# Side-chain swaps in a minibinder against a SPOR domain-containing protein

The starting design was a 93-residue minibinder that laid its third strand alongside a strand of its target, a SPOR domain-containing protein from Archangiaceae. All structures and binding effects described here were computed, and none was measured.

Target sequence: MSNRAALLLCVLLSFGCNAPGPGNEQEQSALTRQFIRVTKEVPAFGGVTREDGAWVVSLLDPEQRESAEARLRDIFEEDAAHISVRVRAPRGSASEQMKEAARDVLGVPGVGTLDFDETTGYLRVGLVEVETLESAQARLDTLGIPRDQVLFQAEAPIVAR

Starting binder sequence: PPDVDVTVEVEKDGRTVTVTLIVEGPKGRTYYYFKYETEDEEETEEEIRRRLELFEEVDDEDFARGIQERLREQGYNVTVTPLPDGSYEIEIQ

Co-folded model of the target and the binder:
């Protein structure tokens, strides 16, 4: 109805207004852009964590490990040697008390999303700069959120003027 | 009606507006969090919340497009419609 007609009109206007104004996109680090590709291209991607100074990519399906490692080599090239892959099982959902406590992570600079993924049971934290992961993890530690409940992912920022 | 429920929480401190969008749907519950500087110092938190919660008069194009992209990545069907007064309408299905 009007929403569907407005969708078609919006698509046509997008072609006519083919560039947003200058400065409406945030510059993200090259590493963050690589991890956005990980989120989109690595099969069975569950999340990324930082452990002992190394990046760890978690998969939710062990049968996808070889394919996932191939995609990681494409994305990171030589640097893929410094990325470990781990397989994780789905979990039971977090309690409502844990979900309420976890909301405070949204106040950490660089965090743009907190997702309670009911299909896997993980708390998923979206980062607009993956370099802030350890700060977000430290905050979750102080909130009593178990590290094994949390997965991070890189994401594009929501830009506002 | 869609199976998606949206709630908006707004805090305003001077010109700094903090928005938390809470989206509940079949895939779970997601919080989207961002801050911006408003040019309208007189608009109250309740007025901001009301227009964002109804998705009828969103005046920031970058916010509207950012929300659309992120919700589409989560699998929601989202439309953004420019309105004649320069604002935007966002609909989630």
């Amino acid at each position: 109805m009007s929403n569907r007609a407005a969708l078609l009109l919006c698509v046509l206007l997008s072609f006519g207004c083919n560039a947003p104004g200058p400065g409406n996109e945030q510059e993200q680090s090259a590493l963050t852009r690589q991890f956005i590709r990980v989120t989109k291209e690595v099969p069975a991607f569950g999340g990324v964590t930082r452990e002992d100074g190394a990046w760890v990519v978690s998969l939710l399906d062990p049968e996808q490990r070889e394919s996932a490692e191939a995609r990681l080599r494409d994305i990171f090239e030589e640097d893929a040697a410094h990325i470990s892959v781990r397989v994780r099982a789905p979990r039971g959902s977090a309690s409502e008390q844990m979900k309420e406590a976890a909301r405070d992570v949204l106040g950490v600079p660089g965090v743009g999303t907190l997702d309670f993924d009911e299909t896997t049971g993980y708390l998923r934290v979206g980062l607009v700069e993956v370099e802030t992961l350890e700060s977000a993890q430290a905050r979750l530690d102080t909130l009593g959120i178990p590290r094994d409940q949390v997965l991070f992912q890189a994401e594009a920022p929501i830009v506002a003027r | 009606p869609p199976d998606v429920d949206v709630t908006v929480e707004v805090e305003k401190d001077g010109r700094t507006v903090t928005v938390t969008l809470i989206v509940e749907g079949p895939k779970g519950r997601t919080y989207y969090y961002f801050k911006y500087e408003t040019e309208d110092e007189e608009e109250t938190e309740e007025e901001i919340r009301r227009r964002l919660e109804l998705f009828e008069e969103v005046d920031d194009e970058d916010f509207a497009r950012g929300i659309q992209e992120r919700l589409r990545e989560q699998g929601y069907n989202v439309t953004v419609t420019p309105l004649p007064d320069g604002s935007y309408e966002i609909e989630i299905q």

Binder Arg29, Tyr31 and Tyr33 made backbone hydrogen bonds with target Phe116, Leu114 and Gly112, respectively. Salt bridges joined binder Glu9 to target Arg103 and binder Arg29 to target Glu96. The binder's second helix rested against the target's C-terminal loop, around Ile158.

Each step applied one or more swaps to the template, meaning the best binder so far, and was judged against it.

## 1. P1S/K35E/D59P

Binder Pro1 and Asp59 lay in loops and Lys35 in the third strand, none in steady contact with the target. The P1S/K35E/D59P variant was expected to bind more strongly than the starting design, and it became the template. The pose shifted, but the new residues made no lasting contacts either, so the contacts did not explain the gain.

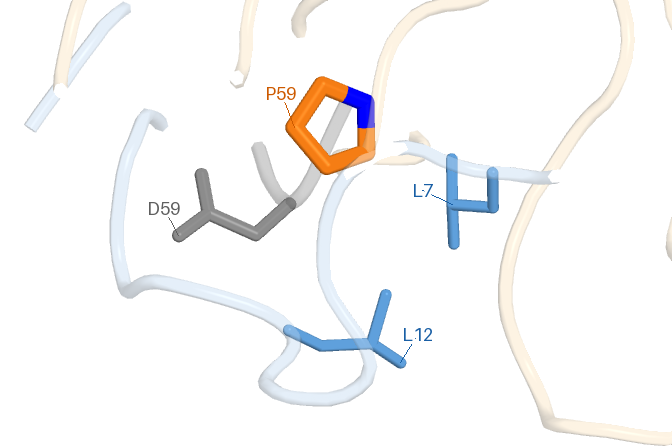
D59P near target Leu7 and Leu12, with the old binder laid onto the new pose; the old side chain is gray, the new one orange and target residues blue. These views use one predicted model apiece and draw its polar contacts as dashes; the discussion ignores those that don't recur across predictions.

## 2. P2E/Q74K

Binder Pro2, in a loop, had no regular partner, while Gln74 in the second helix rested against target Asp115. With P2E/Q74K, predicted engagement with the target intensified, and both swaps were carried forward. In a shifted pose, Lys74 kept the packing and formed salt bridges with target Asp115 and Asp117, while Glu2 stayed free. A positive charge beside this acidic pair was the likelier cause, although it was not tested alone.

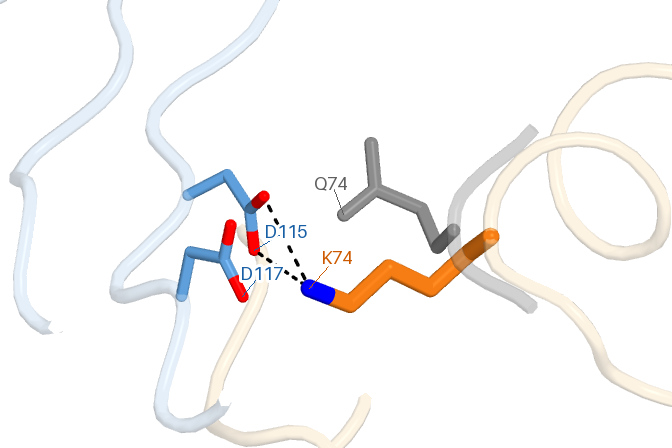
Q74K with target Asp115 and Asp117.

## 3. T30N/Y32G/K74N

In the binder's third strand, Thr30 hydrogen-bonded to target Asp115 and Tyr32 leaned on target Thr113. Binder Lys74 paired with target Asp115 and Asp117. After T30N/Y32G/K74N, the binder was predicted to hold on far more loosely than the template, which was kept. The variant could not be placed reliably, leaving its contacts unknown. Glycine may have destabilized the strand, and Asn74 lacked the charge for salt bridges.

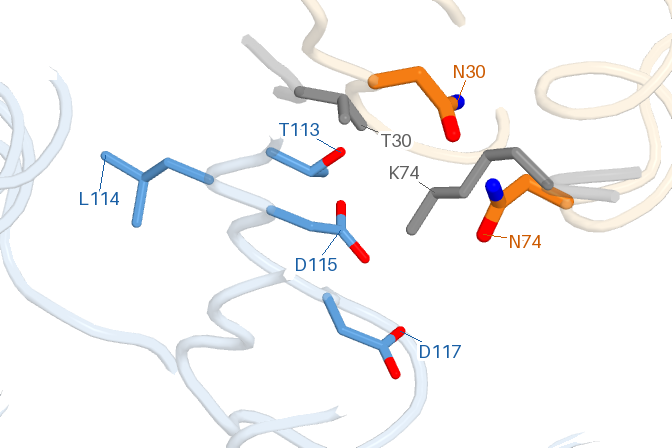
K74N and T30N laid onto the earlier design's pose, with target Thr113, Leu114, Asp115 and Asp117.

## 4. D62F/R70I

In the binder's second helix, Asp62 only grazed target Val159. Binder Arg70 formed a salt bridge with target Glu155, lay against Ile158, and hydrogen-bonded to Thr113 and the Ala156 backbone. The sequence containing D62F/R70I bound far more loosely in the prediction and was dropped. No trustworthy pose emerged. Isoleucine cannot supply arginine's polar bonds, a plausible cause, though the bulky Phe62 may have contributed.

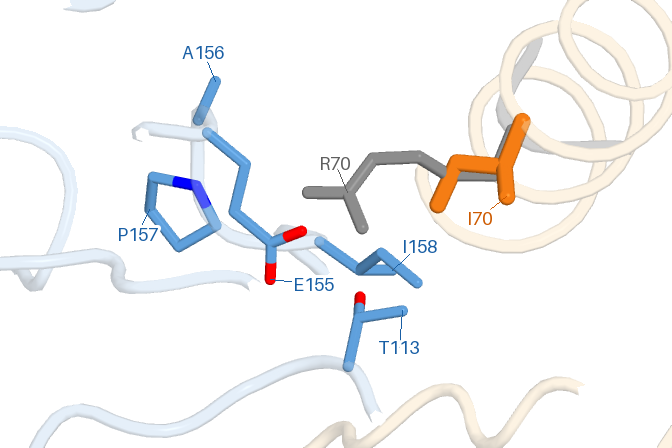
R70I laid onto the earlier design's pose, with target Thr113, Glu155, Ala156 and Ile158.

## 5. F63Y/R70N/K74Q

Along the same binder helix, Phe63 touched target Ile158 and Ala160, while Arg70 and Lys74 held their salt bridges. For the F63Y/R70N/K74Q variant, expected binding was far weaker, and the template stood. The pose moved, leaving Tyr63 against target Val11 and Ile158, Asn70 without a steady partner, and Gln74 just brushing target Asp115. Binder Tyr32 gained target Ile158, but binder Tyr36 lost Ala160. Removing both positive charges probably hurt, although the swaps were not separated.

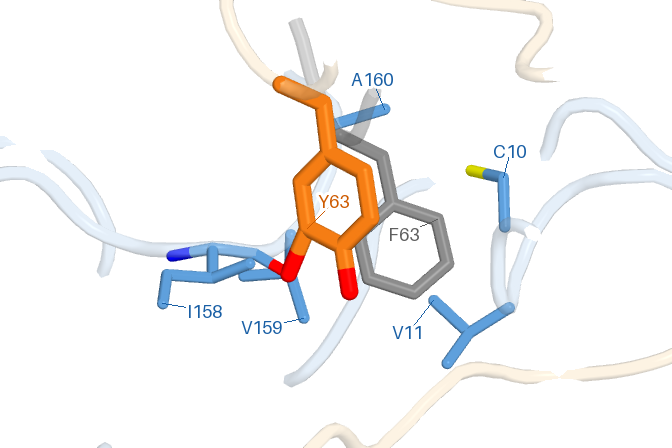
F63Y with target Val11, Ile158 and Ala160, the old binder laid onto the new pose.

## 6. Y31V

Binder Tyr31, in the third strand, nestled among target Arg103, Leu106, Leu114 and Phe116. The Y31V variant's modelled engagement faded sharply, and the swap was rejected. In a shifted pose, Val31 kept the backbone hydrogen bond to target Leu114 but packed only against Leu106. Valine suits strands, yet it was apparently too short to cover the surface that the aromatic ring had spanned.

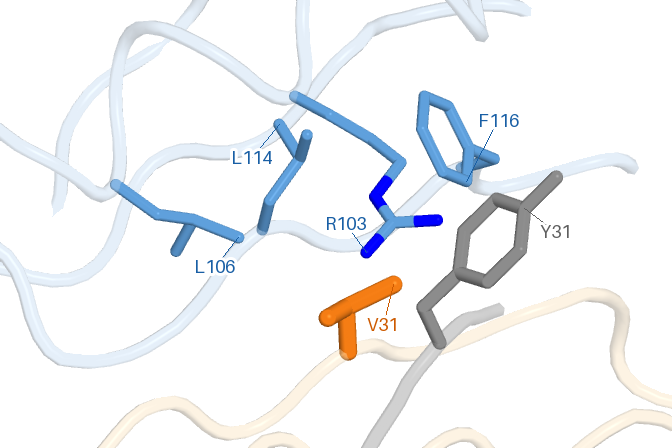
Y31V with target Arg103, Leu106, Leu114 and Phe116.

## 7. E35K/R70S/K74Q

Binder Glu35 had no stable contact, whereas the helix residues Arg70 and Lys74 paired with the target's acidic side chains. After E35K/R70S/K74Q, the computed hold was far looser than the template's, and none of the swaps was kept. The pose shifted, Lys35 and Ser70 found no steady partners, and Gln74 scarcely reached target Asp115. Target Ile158 exchanged binder Phe34 for Tyr32. As in step 5, the result suggested that this template relied on its helix salt bridges.

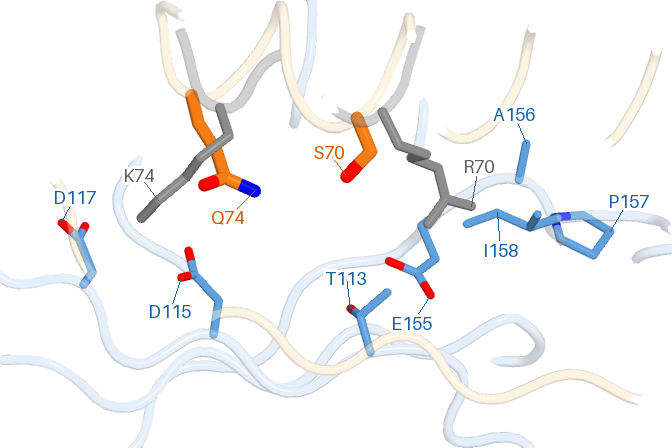
R70S and K74Q with target Thr113, Asp115, Asp117, Glu155 and Ile158.

## 8. R29W

Binder Arg29, in the third strand, formed a salt bridge with target Glu96 and met Phe116 through packing and a backbone hydrogen bond. The sequence containing R29W was predicted to bind more loosely and was set aside. Trp29 lay instead against target Lys99 and Leu114. As the pose moved, binder Tyr31 lost target Phe116, while binder Asp60 reached Ala160. The new packing seemingly did not repay the lost charge pair and strand bond.

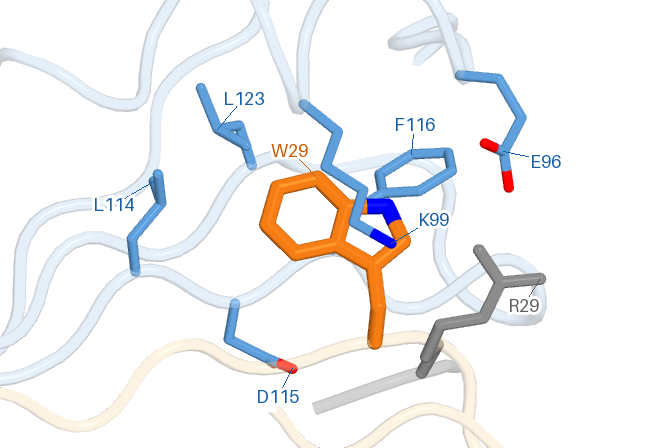
R29W with target Glu96, Lys99, Leu114 and Phe116.

## 9. E56L

Glu56, in the binder's fourth strand, made no lasting contact with the target. For the E56L variant, binding was expected to be far stronger, and it became the new template. Leu56 packed against target Ile158 in a shifted pose. Binder Lys27, Tyr32 and Phe34 gained contacts with target Thr119, Ile158 and Ala160, respectively. Meanwhile binder Phe63 left Ile158 and Ala160, and binder Arg70 lost its hydrogen bond to target Thr113.

Replacing a carboxylate, which is costly to bury, with a nonpolar side chain probably let the fourth strand take over the target's hydrophobic loop from the helix.

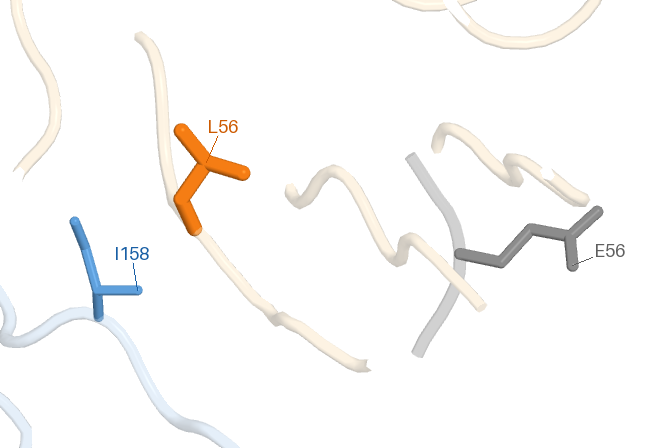
E56L with target Ile158, the old binder laid onto the new pose.

## 10. F55P

Binder Phe55, also in the fourth strand, made a backbone hydrogen bond with target Val159 and lay against Val159 and Arg161. With F55P, predicted engagement fell steeply, so the template was retained. The binder adopted a different pose, in which Pro55 merely skimmed target Leu8. Proline has no amide hydrogen to donate and fits strands poorly, so it likely broke the backbone pairing as well as removing the ring.

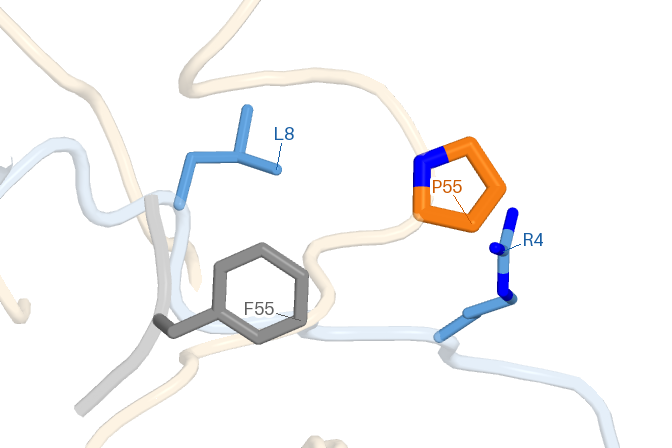
F55P with target Arg4 and Leu8, the old binder laid onto the new pose.

## 11. D85Q

Asp85, in a binder loop, touched target Lys40 and formed a salt bridge with it. After D85Q, the modelled binder held on about as tightly as the template, and the swap was not adopted. Gln85 still rested against Lys40 without the charge pair, suggesting that this salt bridge added little.

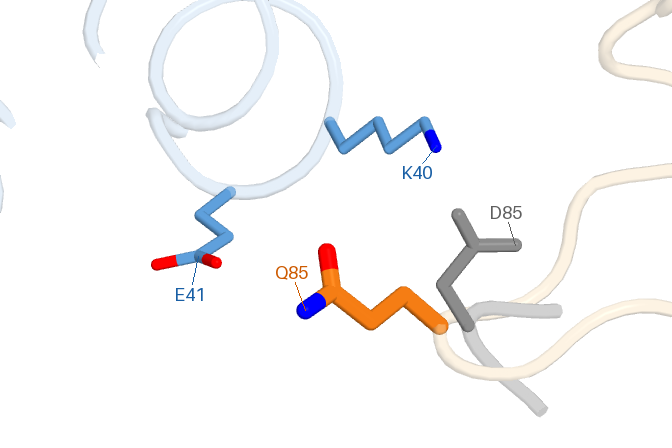
D85Q with target Lys40 and Glu41.

## 12. K27R/L54F

Binder Lys27, in a loop, made a backbone hydrogen bond with target Glu118 and touched Thr119. Leu54, in the binder's fourth strand, met target Ala160. The sequence containing K27R/L54F bound with essentially unchanged tightness in the prediction, and the template stayed. Arg27 kept the backbone bond but lost Thr119, Phe54 packed against target Ile158, and binder Glu91 gained a salt bridge with target Arg161. These changes may have been minor or may have cancelled out.

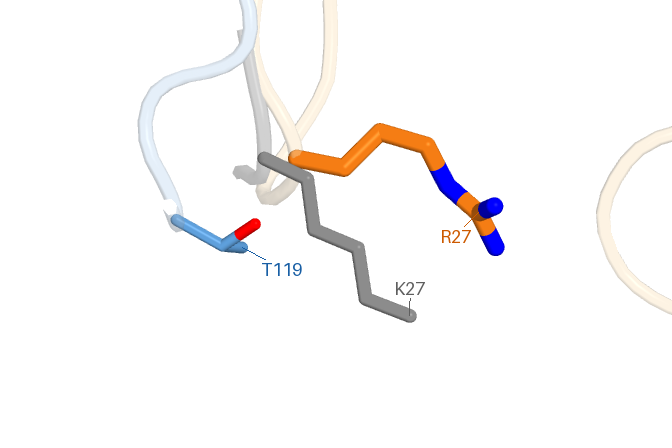
K27R with target Thr119.

## 13. Y31S

Binder Tyr31 still sat among target Arg103, Leu106, Leu114 and Phe116. For the Y31S variant, expected binding was far weaker than the template's, and tyrosine was retained. Ser31 preserved only the backbone bond to target Leu114, and binder Arg29 lost its salt bridge with target Glu96. Together with step 6, this implied that strand pairing could not make up for a missing large side chain, whether the replacement was polar or nonpolar.

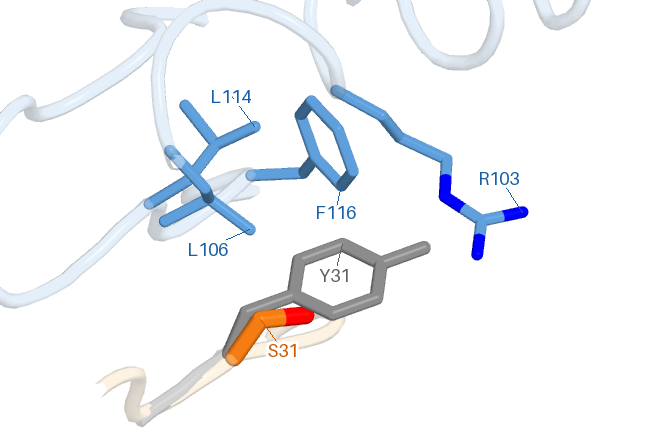
Y31S with target Arg103, Leu106, Leu114 and Phe116.

## 14. R29Y/F55L

Binder Arg29 engaged target Glu96 and Phe116, and binder Phe55 lay on target Val159 and Arg161. The R29Y/F55L variant's computed engagement faded, and it was not carried forward. Both positions kept their backbone bonds, and Tyr29 still touched Phe116, but the Glu96 salt bridge and the packing at position 55 disappeared. Either loss could have outweighed a new salt bridge between binder Glu91 and target Arg161.

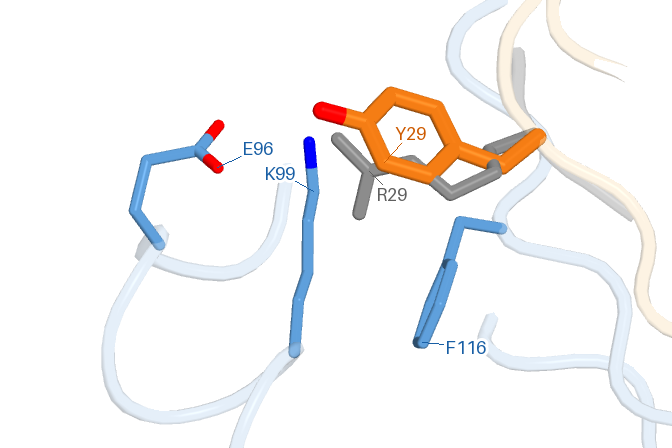
R29Y with target Glu96, Lys99 and Phe116.

## 15. K27N

The binder's loop residue Lys27 was bonded to the backbone of target Glu118 and rested on Thr119. After K27N, the binder was predicted to hold on about as tightly as the template, which remained in place. Asn27 reproduced both contacts. As with arginine in step 12, the backbone bond survived, so the side chain and its charge appeared to matter little.

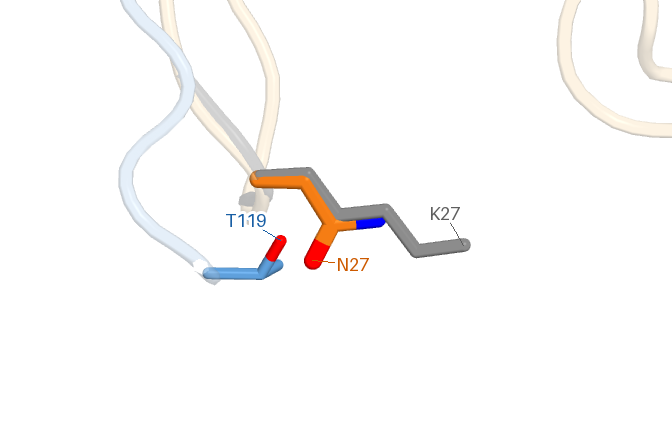
K27N with target Thr119.

## 16. T38G/F55P

Thr38, in a binder loop, had no consistent partner, while binder Phe55 paired with target Val159 and touched Arg161. The sequence containing T38G/F55P was computed to bind far more loosely and was discarded. Neither new residue made steady contact. Binder Tyr32 lost target Ile158, and binder Phe34 and Leu54 lost Ala160. In the shifted pose, binder Phe63 and Arg70 returned to target Ile158 and Glu155, respectively. Given step 10, proline was probably sufficient to cause the decline.

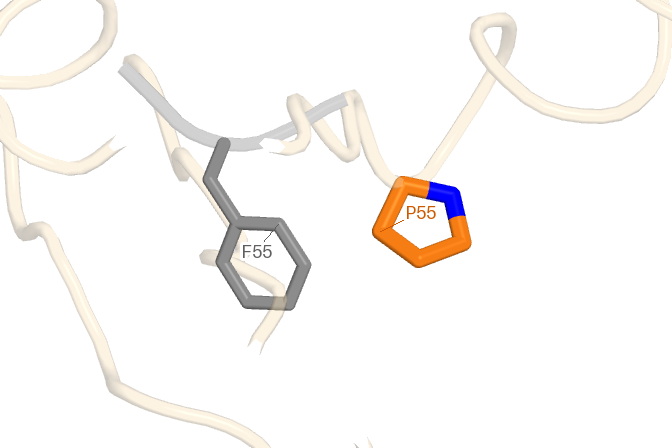
F55P, with the old binder laid onto the new pose and no target residue near enough to draw.

## 17. G28V/T30H/Y32D

Along the binder's third strand, Gly28 grazed target Phe116 and Glu118, Thr30 hydrogen-bonded to target Asp115, and Tyr32 covered target Thr113 and Ile158. With G28V/T30H/Y32D, predicted engagement weakened greatly, and the template was unchanged. Val28 brushed Asp115, His30 touched it without the hydrogen bond, and Asp32 kept Thr113 but lost Ile158 and sat near target Glu155. Binder Glu9 and Lys27 lost their contacts, although binder Leu54 reached Ile158. Charge repulsion, lost packing and crowding at position 28 could each have contributed.

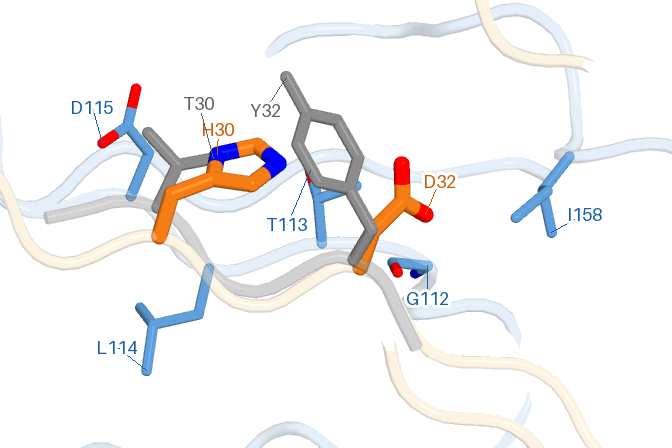
Y32D and T30H with target Thr113, Asp115 and Ile158.

## 18. T30R/Y31A

Binder Thr30 hydrogen-bonded to target Asp115, and its neighbor Tyr31 lay against target Arg103, Leu106, Leu114 and Phe116. After T30R/Y31A, the modelled hold was far looser than the template's, and both swaps were rejected. Arg30 formed a salt bridge with Asp115, but Ala31 kept only its backbone bond. In line with steps 6 and 13, losing the ring probably outweighed any benefit from the new charge pair.

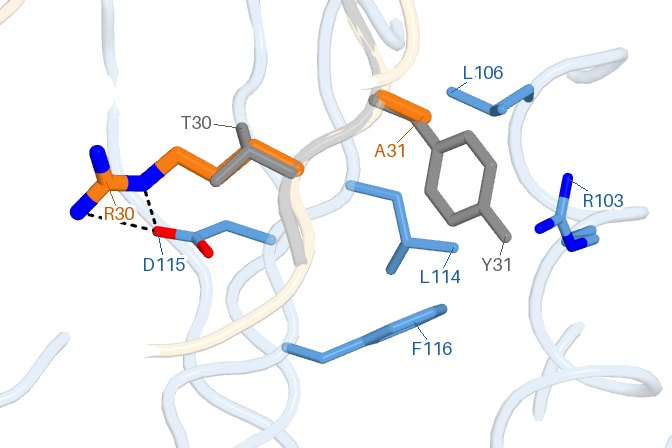
Y31A and T30R with target Arg103, Leu106, Leu114, Asp115 and Phe116.

## The final design

The best design was the template from step 9, which carried P1S/P2E/K35E/E56L/D59P/Q74K and was predicted to bind far more strongly than the start.

Final binder sequence: SEDVDVTVEVEKDGRTVTVTLIVEGPKGRTYYYFEYETEDEEETEEEIRRRLELFLEVPDEDFARGIQERLREKGYNVTVTPLPDGSYEIEIQ

Its interface was modelled with confidence. The binder's third strand remained paired with the target strand, while its fourth strand ran along the target's C-terminal loop. Binder Glu57 and Asp85 formed salt bridges with target Lys40. The binder's second helix, including Lys74, no longer made steady contact.

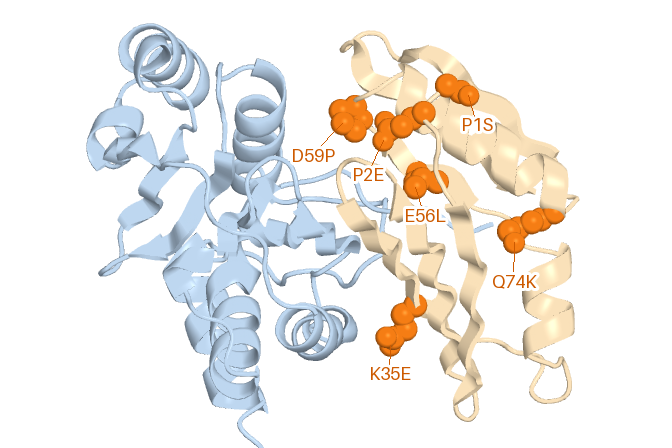
The whole final complex, with the target pale blue, the binder pale orange and side chains that differ from the start as orange spheres.

## What this target wants from a binder

The predictions favored backbone pairing at two sites: binder positions 29, 31 and 33 along target Gly112 to Phe116, and binder position 55 against target Val159. Among side chains, they most clearly favored a large aromatic residue at binder position 31, covering target Arg103, Leu106, Leu114 and Phe116, and a nonpolar leucine at position 56, against target Ile158. Arginine was preferred at position 29, opposite target Glu96. Binder Thr30, Tyr32 and the ring of Phe55 also seemed worth keeping, although their side-chain contributions were not isolated.

Positive charges at binder positions 70 and 74 appeared useful while the helix faced the target, whereas positions 27 and 85 tolerated the polar swaps tried. The predictions argued against small residues at 31, proline at 55 and aromatic replacements at 29, and, less certainly, against glycine at 32 or an acidic residue there, close to target Glu155.